The target is a DUF4176 domain-containing protein from Eubacteriales.

Target sequence: MRYYPVGTVVSVKDSNAMLMIAGYLPNVKEGKVYDYFGVAYPFGMLKMDDYICFDHKIIDKVVHMGYSDSQTEEFLDRYEEMLGLLKGNNHSEGFGE

Starting minibinder sequence: MSEEYRKFKELVEEFGLKPDSPEAKKFYEARNRKSGKYYIEDENPAEVLFKVLARILSVLISQ

Co-folded model of the target and the binder:
């Protein structure tokens, strides 16, 4: 699954809410690893450290794709691999590797 | 109904959420929390969105 670059604005399922992706792998909460952290569009980060952690699967659609170049693509390739390992730890199917 | 609560309901409606739901009132009343970190759950994004909107309003009014 392809992850979106920082600066991407997405809509949230079952709402008109939009978030702008500001970064990745924010915090672990009760053993859960989140895909992104972001801020609410159009307000942004009104107070320092006011941010929203969320997973790719709650995204409805991409409203605006963030800036991307070869550095972005290289980072996202590595992020996809790392996050797959972190989330795949809940599966025992990895024994034969 | 306070002016602040009215503005909150307007924001909720703009975000496509139900302004008259019990969740909207619950999270409005719990607004003004110290931490601004929110975690959207896969099954119920709306609950966290109400919290976020309440926080946003609280910050805007304090300006």
């Amino acid at each position: 699954m392809r992850y979106y670059p920082v600066g991407t604005v997405v809509s949230v399922k079952d709402s008109n809410a939009m978030l702008m992706i500001a970064g990745y792998l924010p915090n672990v909460k009760e053993g859960k690893v989140y895909d992104y952290f972001g801020v609410a569009y159009p307000f942004g980060m009104l107070k320092m450290d006011d941010y929203i952690c969320f997973d790719h699967k709650i995204i409805d659609k991409v409203v605006h794709m963030g800036y991307s170049d070869s550095q972005t693509e290289e980072f996202l390739d590595r992020y996809e691999e790392m996050l797959g390992l972190l989330k795949g730890n809940n599966h025992s199917e990895g024994f034969g590797e | 109904m306070s002016e602040e609560y009215r503005k909150f309901k307007e924001l909720v409606e703009e975000f496509g959420l139900k302004p008259d739901s019990p969740e909207a009132k619950k999270f409005y009343e719990a607004r003004n929390r110290k931490s601004g970190k929110y975690y959207i759950e896969d099954e119920n994004p709306a609950e966290v969105l109400f919290k976020v909107l309440a926080r946003i309003l609280s910050v805007l009014i304090s300006q």

Every structure and every change in binding described here is a computed prediction, not a measurement.

Note re E41D+I61L: predicted affinity for the target stays about the same. In a binder loop, E41 only grazes target K29, Y34 and I58, whereas the shorter D41 forms a salt bridge with K29 and a hydrogen bond to Y34. Position 61, in the binder's third helix, makes no lasting contact with either side chain. The new polar contacts bring no clear benefit, and the starting design remains the parent.

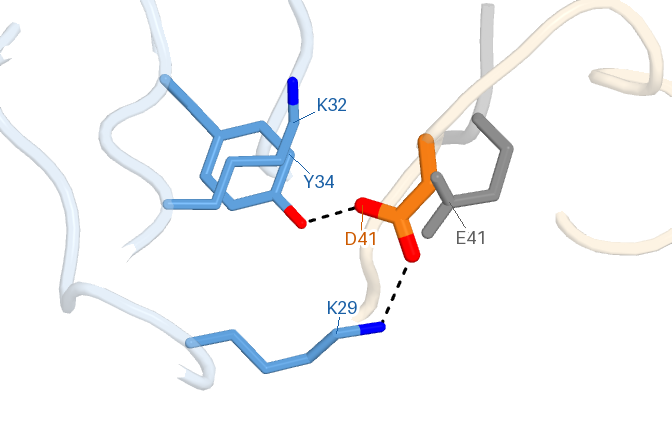
E41D near target K29, K32 and Y34, with the old side chain gray, the new one orange and target residues blue. These views use one predicted model apiece and draw its polar contacts as dashes; the text counts only contacts that most of the models share.

When E41D+V59N is modeled, the complex is destabilized. The parent's V59, in the third helix, rests against target L46 and K47; the candidate cannot be placed reliably, so its contacts are unknown. Since E41D was tolerated in the previous pair, the likelier cause is a polar amide where a hydrophobic side chain met the target's leucine.

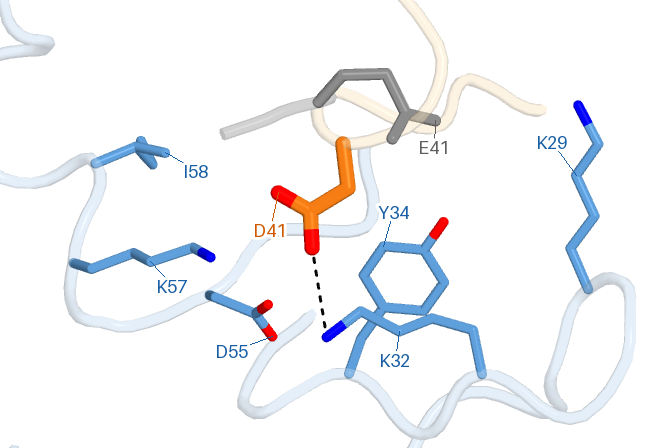
E41D with target K29, Y34, D55 and I58.

Here E14Q+F15E lowers predicted binding. Both positions lie in the binder's first helix, where E14 brushes target N16, while F15 shares a backbone hydrogen bond with N16 and lies against target A17 and F43. No dependable arrangement emerges for the candidate. Putting a carboxylate beside that nonpolar patch plausibly costs more than the change at 14.

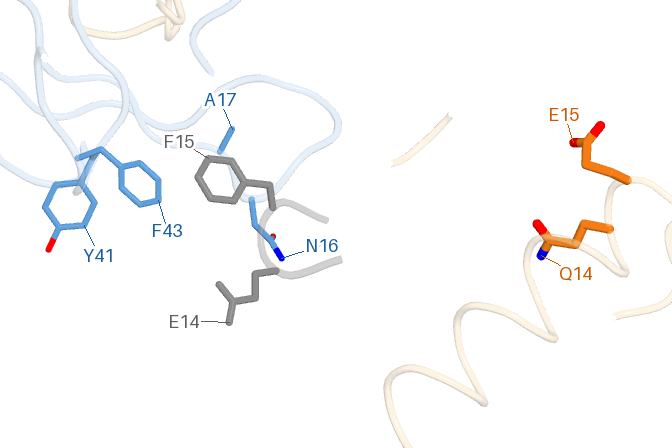
E14Q+F15E overlaid on the parent's pose, with target N16, A17, Y41 and F43.

Note re I40M+V59I: predicted affinity improves greatly. On the binder's strand, M40 keeps the isoleucine's contacts with target I52, F54 and I58 and its backbone hydrogen bond with C53. Binder I59, like the valine, meets target L46 and K47. Elsewhere, binder K37 gains a hydrogen bond to the backbone of target D49, and binder D42 settles against target D55. Flexible methionine and larger isoleucine may fill the same hydrophobic sites better, though their shares cannot be separated. This candidate becomes the parent.

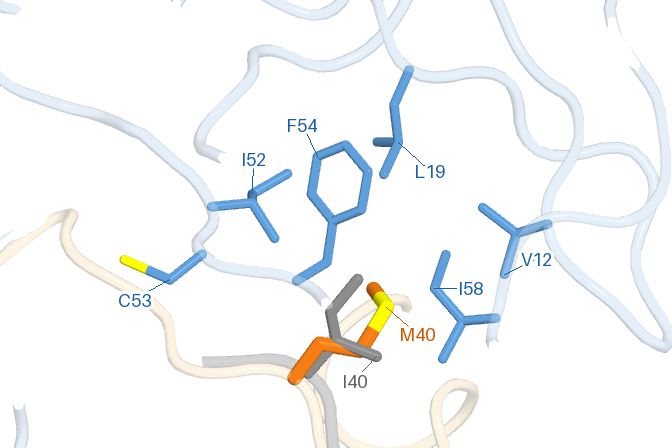
I40M among target V12, L19, I52, C53, F54 and I58.

When L11F+I56A is modeled, the complex is strongly destabilized. Binder L11, in the first helix, hardly reaches target F43, but I56, in the third, sits against both target F43 and L46. The candidate's placement is uncertain. Alanine probably leaves that hydrophobic surface poorly covered, and the bulkier F11 may also crowd its neighbors.

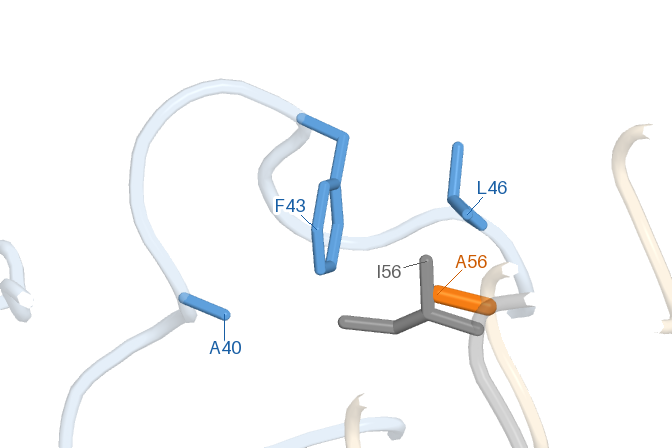
I56A beside target A40, F43 and L46.

Here K37P+D42E sharply lowers predicted binding. These positions occupy the loops flanking the binder's strand. In the parent, K37 touches target Y51 and hydrogen-bonds to the backbone of target D49, while D42 forms a salt bridge with target K57 close to the like-charged D55. With no trustworthy structure for the candidate, the contacts do not explain the loss.

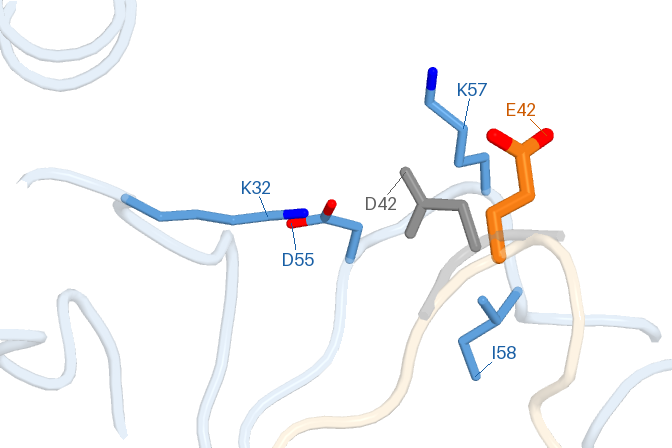
D42E with target K32, D55, K57 and I58.

Note re D42E+R55K: predicted affinity weakens. Binder E42 keeps the salt bridge to target K57 and escapes target D55, and K55, in the binder's third helix, still pairs with target D50. Nearby contacts shift: binder G36 trades its backbone bond with target Y51 for one to D50, and binder K37 loses target D49, while binder M40 and E41 gain target L19 and Y34, respectively. Lysine may be a poorer partner for D50 than arginine, but this mixed picture does not settle it.

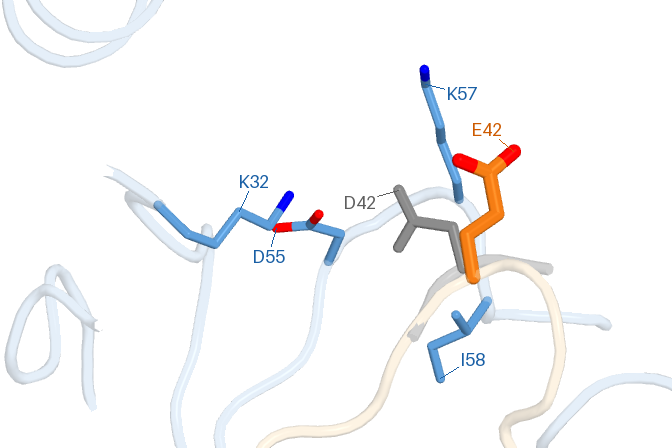
D42E alongside target K32, D55, K57 and I58.

When G36W+D42K is modeled, the complex is severely destabilized. The parent's loop residue G36 bonds backbone to backbone with target Y51, and its D42 pairs with target K57. The candidate finds no convincing fit. Tryptophan may not suit a loop shape that glycine allows, and K42 would face a positive charge, so either could be responsible.

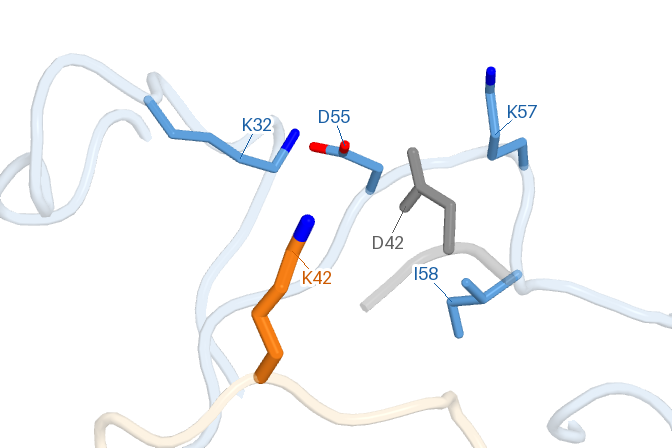
D42K overlaid on the parent's pose, with target K32, D55, K57 and I58.

Here K37N+R55K greatly lowers predicted binding. In the parent, K37 engages target D49 and Y51, and R55 pairs with target D50; the new contacts cannot be read with confidence. Both substitutions face the same target loop and may loosen the hold on it together. R55K has now appeared in two unfavorable pairs, which casts suspicion on it without isolating it.

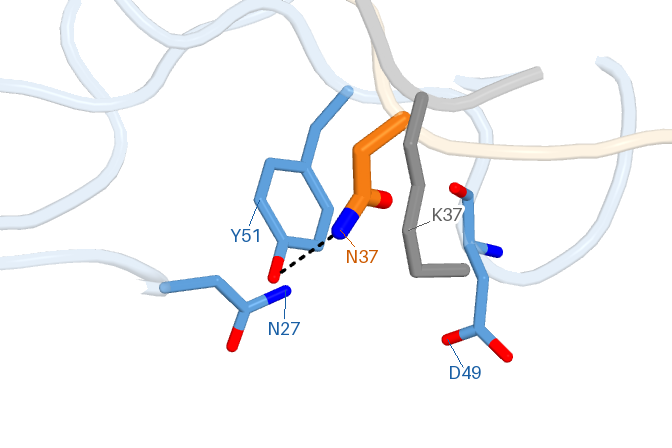
K37N near target N27, D49 and Y51.

Note re K37P+P45I: predicted affinity improves. Binder P37 stays against target Y51 but gives up the hydrogen bond to D49. Early in the binder's third helix, I45 keeps the proline's contact with target V12 and also reaches K13. Binder G36 switches its backbone bond from target Y51 to D50, binder Y38 gains contact with D50, and binder E41 bonds to target Y34. Binder M40 loses target F54, while D42 eases away from the charge of target D55. Broader nonpolar contact at 45 and a stiffer loop at 37 could each help. This candidate becomes the parent.

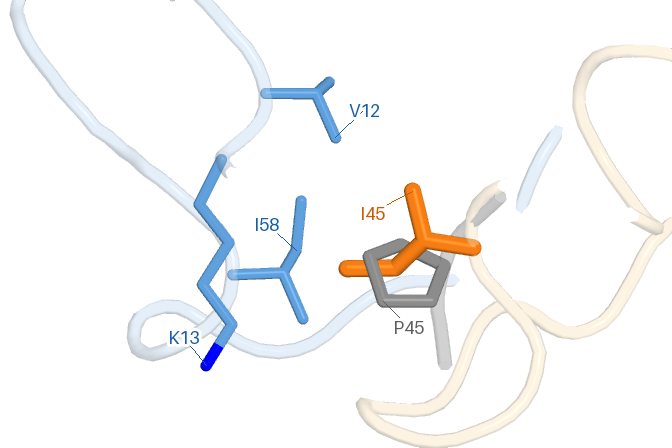
P45I with target V12, K13 and I58.

When Y39V+D42Y is modeled, the complex is strongly destabilized. On the parent's strand, Y39 spreads across target K29, Y34 and C53, and binder D42 now forms salt bridges with both target K13 and K57. The candidate's geometry is unresolved, but valine probably cannot span the surface the ring covered, and tyrosine at 42 offers the lysines no negative charge.

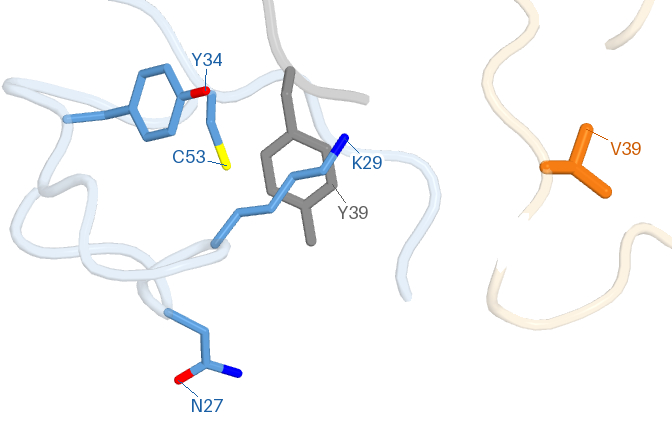
Y39V overlaid on the parent's pose, with target N27, K29, Y34 and C53.

Here G16R+S35N lowers predicted binding by a wide margin. Both are binder loop residues at the edge of the interface, G16 just skimming target N16 and S35 target D50. Such faint contacts do not explain the drop, and the candidate has no reliable placement. A change in the loops' preferred backbone shape, especially on losing glycine, is one possibility.

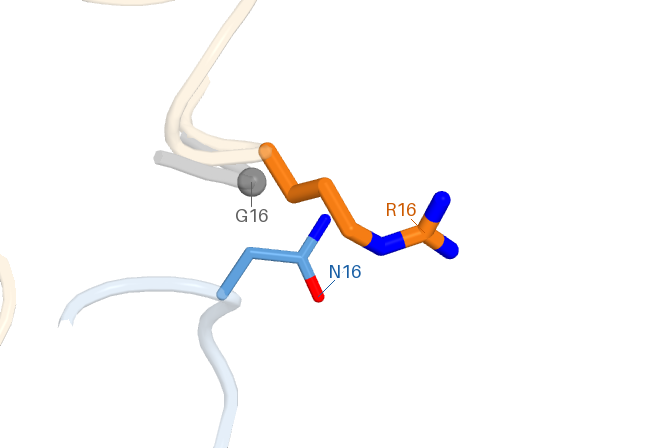
G16R next to target N16.

Note re F15T+P37W: predicted affinity weakens greatly. The parent's F15 covers target A17 and F43, and its P37 leans on target Y51. How the candidate would sit is unclear. Threonine likely covers too little of the first patch, echoing the pair containing F15E, while tryptophan may be too bulky for the loop.

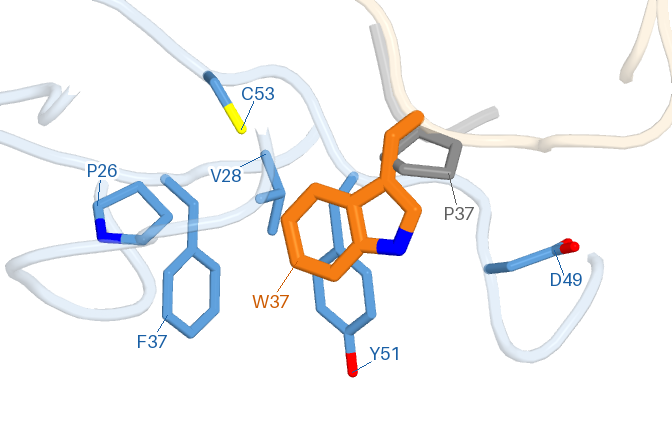
P37W among target P26, V28, F37, D49, Y51 and C53.

When M40I+I45P is modeled, the complex is destabilized. This candidate restores two starting residues. Binder I40 regains target F54, but P45 touches target V12 without reaching K13. Binder D42 also loses its salt bridge to K13, and binder E41 loses both its packing with target Y34 and its closeness to target D55. The result supports keeping M40 and I45 as a pair, and suggests that engaging K13 is worth more than touching F54.

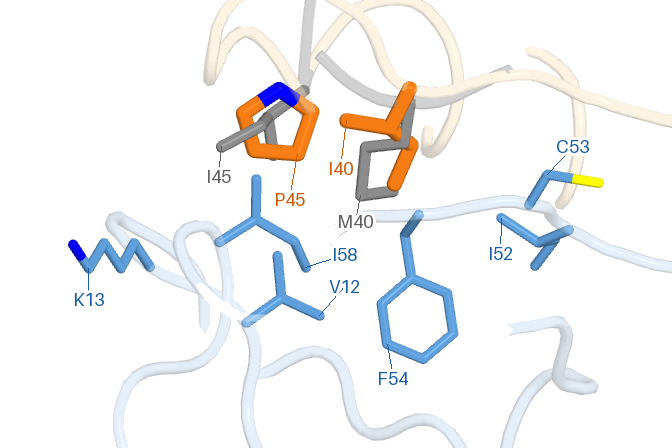
M40I+I45P with target V12, K13, I52, C53, F54 and I58.

Here F15L+P37F sharply lowers predicted binding. The parent's contacts at stake are again F15 with target A17 and F43, and P37 with target Y51, and the model cannot position the candidate with assurance. Leucine is nonpolar, so hydrophobicity alone may not suffice at 15, although a large ring at 37 could equally account for the loss.

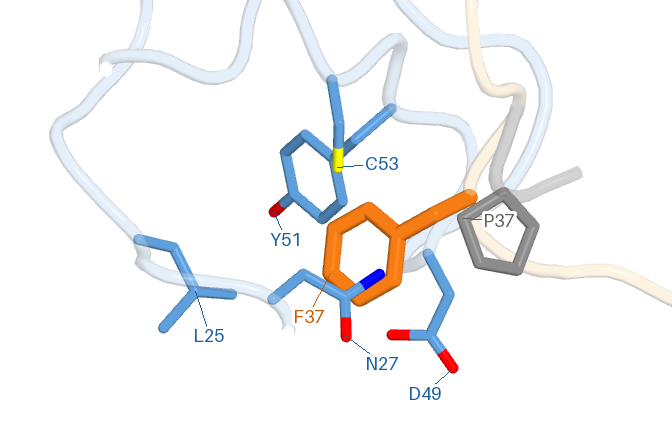
P37F near target L25, N27, D49, Y51 and C53.

Note re G16A+R55M: predicted affinity falls steeply. Binder A16 makes fuller contact with target N16 than glycine did. Binder M55, however, loses the arginine's packing and salt bridge with target D50 and lies against target K47 instead. The missing charge pair is the most direct explanation, though a cost of replacing G16 cannot be excluded.

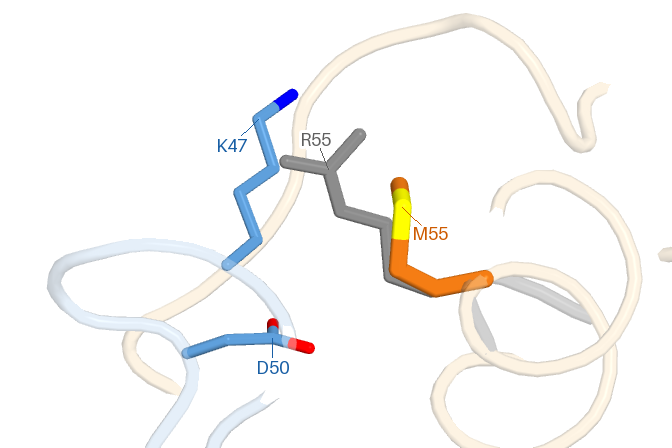
R55M with target K47 and D50.

When F15G+D42Y is modeled, the complex is severely destabilized. The binder loses both the ring that met target A17 and F43 and the carboxylate that paired with target K13 and K57, and no credible bound arrangement results. Both losses probably matter, since every candidate replacing F15 or removing the acid at 42 has fared worse than its parent.

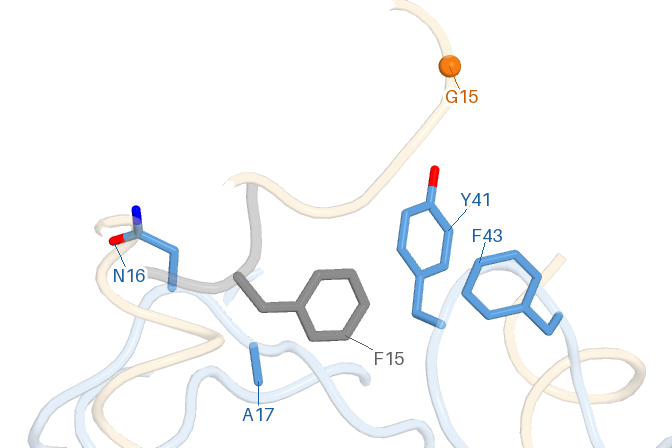
F15G overlaid on the parent's pose, with target N16, A17, Y41 and F43.

Here E41D+D42E raises predicted binding. Binder D41 keeps the hydrogen bond to target Y34, with less packing, and no longer sits near the negative charge of target D55. Binder E42 retains the salt bridge with target K13 and still touches K57, though it no longer pairs with that charge. Reduced repulsion may explain the gain. Each substitution appeared earlier in pairs that brought no benefit, so the effect seems to depend on their combination or on this parent. The candidate becomes the parent.

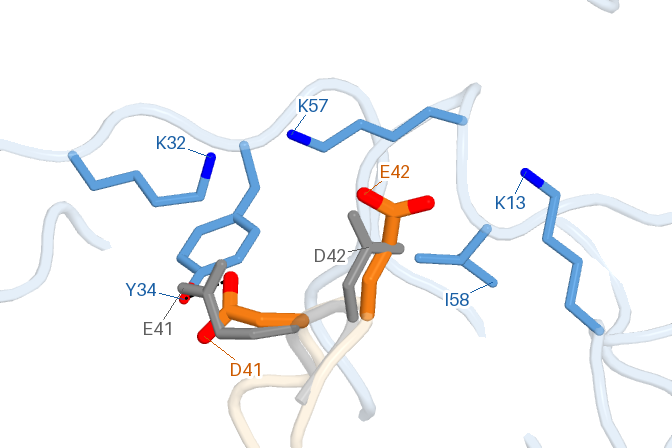
E41D+D42E among target K13, K32, Y34, K57 and I58.

Note re Y38F+L53Y: predicted affinity weakens greatly. On the binder's strand, F38 preserves the tyrosine's contacts with target D50 and I52 and its backbone hydrogen bonds with Y51 and C53. In the third helix, binder L53 scarcely meets target F43, and Y53 only brushes target A17 and F43. The contacts do not explain the loss; either the missing hydroxyl or crowding within the binder might contribute. The parent is kept.

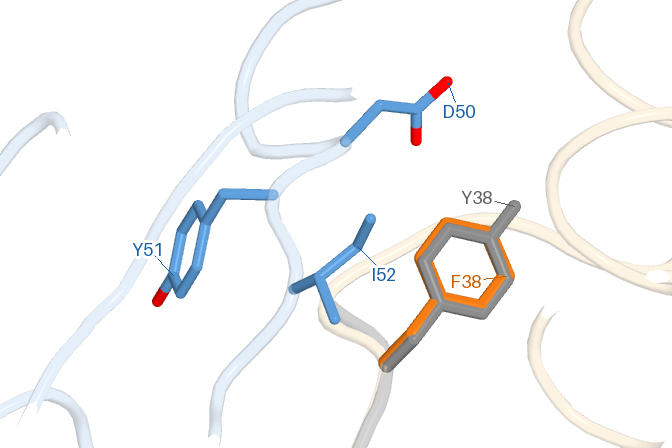
Y38F beside target D50, Y51 and I52.

The best design overall carries K37P+I40M+E41D+D42E+P45I+V59I. It is predicted to bind far better than the starting design, and its interface is modeled with confidence.

Final sequence: MSEEYRKFKELVEEFGLKPDSPEAKKFYEARNRKSGPYYMDEENIAEVLFKVLARILSILISQ

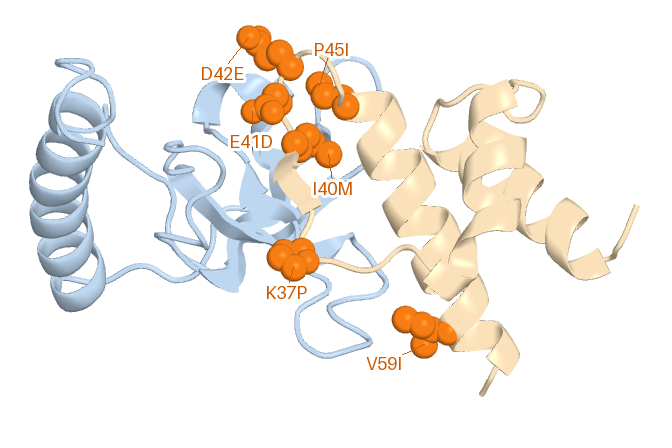
The whole final complex, with the target pale blue, the binder pale orange and side chains that differ from the start as orange spheres.

The predictions favor a binder that pairs a strand with the target's backbone, through binder Y38 and M40 bonding to target Y51 and C53. Large side chains suit this strand: Y38 over target D50 and I52, Y39 across target K29, Y34 and C53, and M40 against target I52 and I58. In the preceding loop, the favored residues are glycine at 36 and proline at 37.

Around the strand, the predictions favor hydrophobic cover, with binder F15 on target A17 and F43, I45 on target V12 and K13, and I56, I59 and L60 over the target patch formed by F43, L46 and K47. Binder L49 and V52 add contacts with target A17 and I52, respectively, but are untested. The preferred polar partners are arginine at 55 for target D50, aspartate at 41 for target Y34, clear of D55, and glutamate at 42 near target K13 and K57.

The models argue against replacing binder F15, G16 or R55, shrinking 39 or 56, making 59 polar, removing the negative charge at 42, putting bulky aromatics at 36 or 37, and combining Y38F with L53Y. Because every candidate changes two positions, these preferences are inferences, and a substitution that appears in an unfavorable pair can still belong in the best predicted design.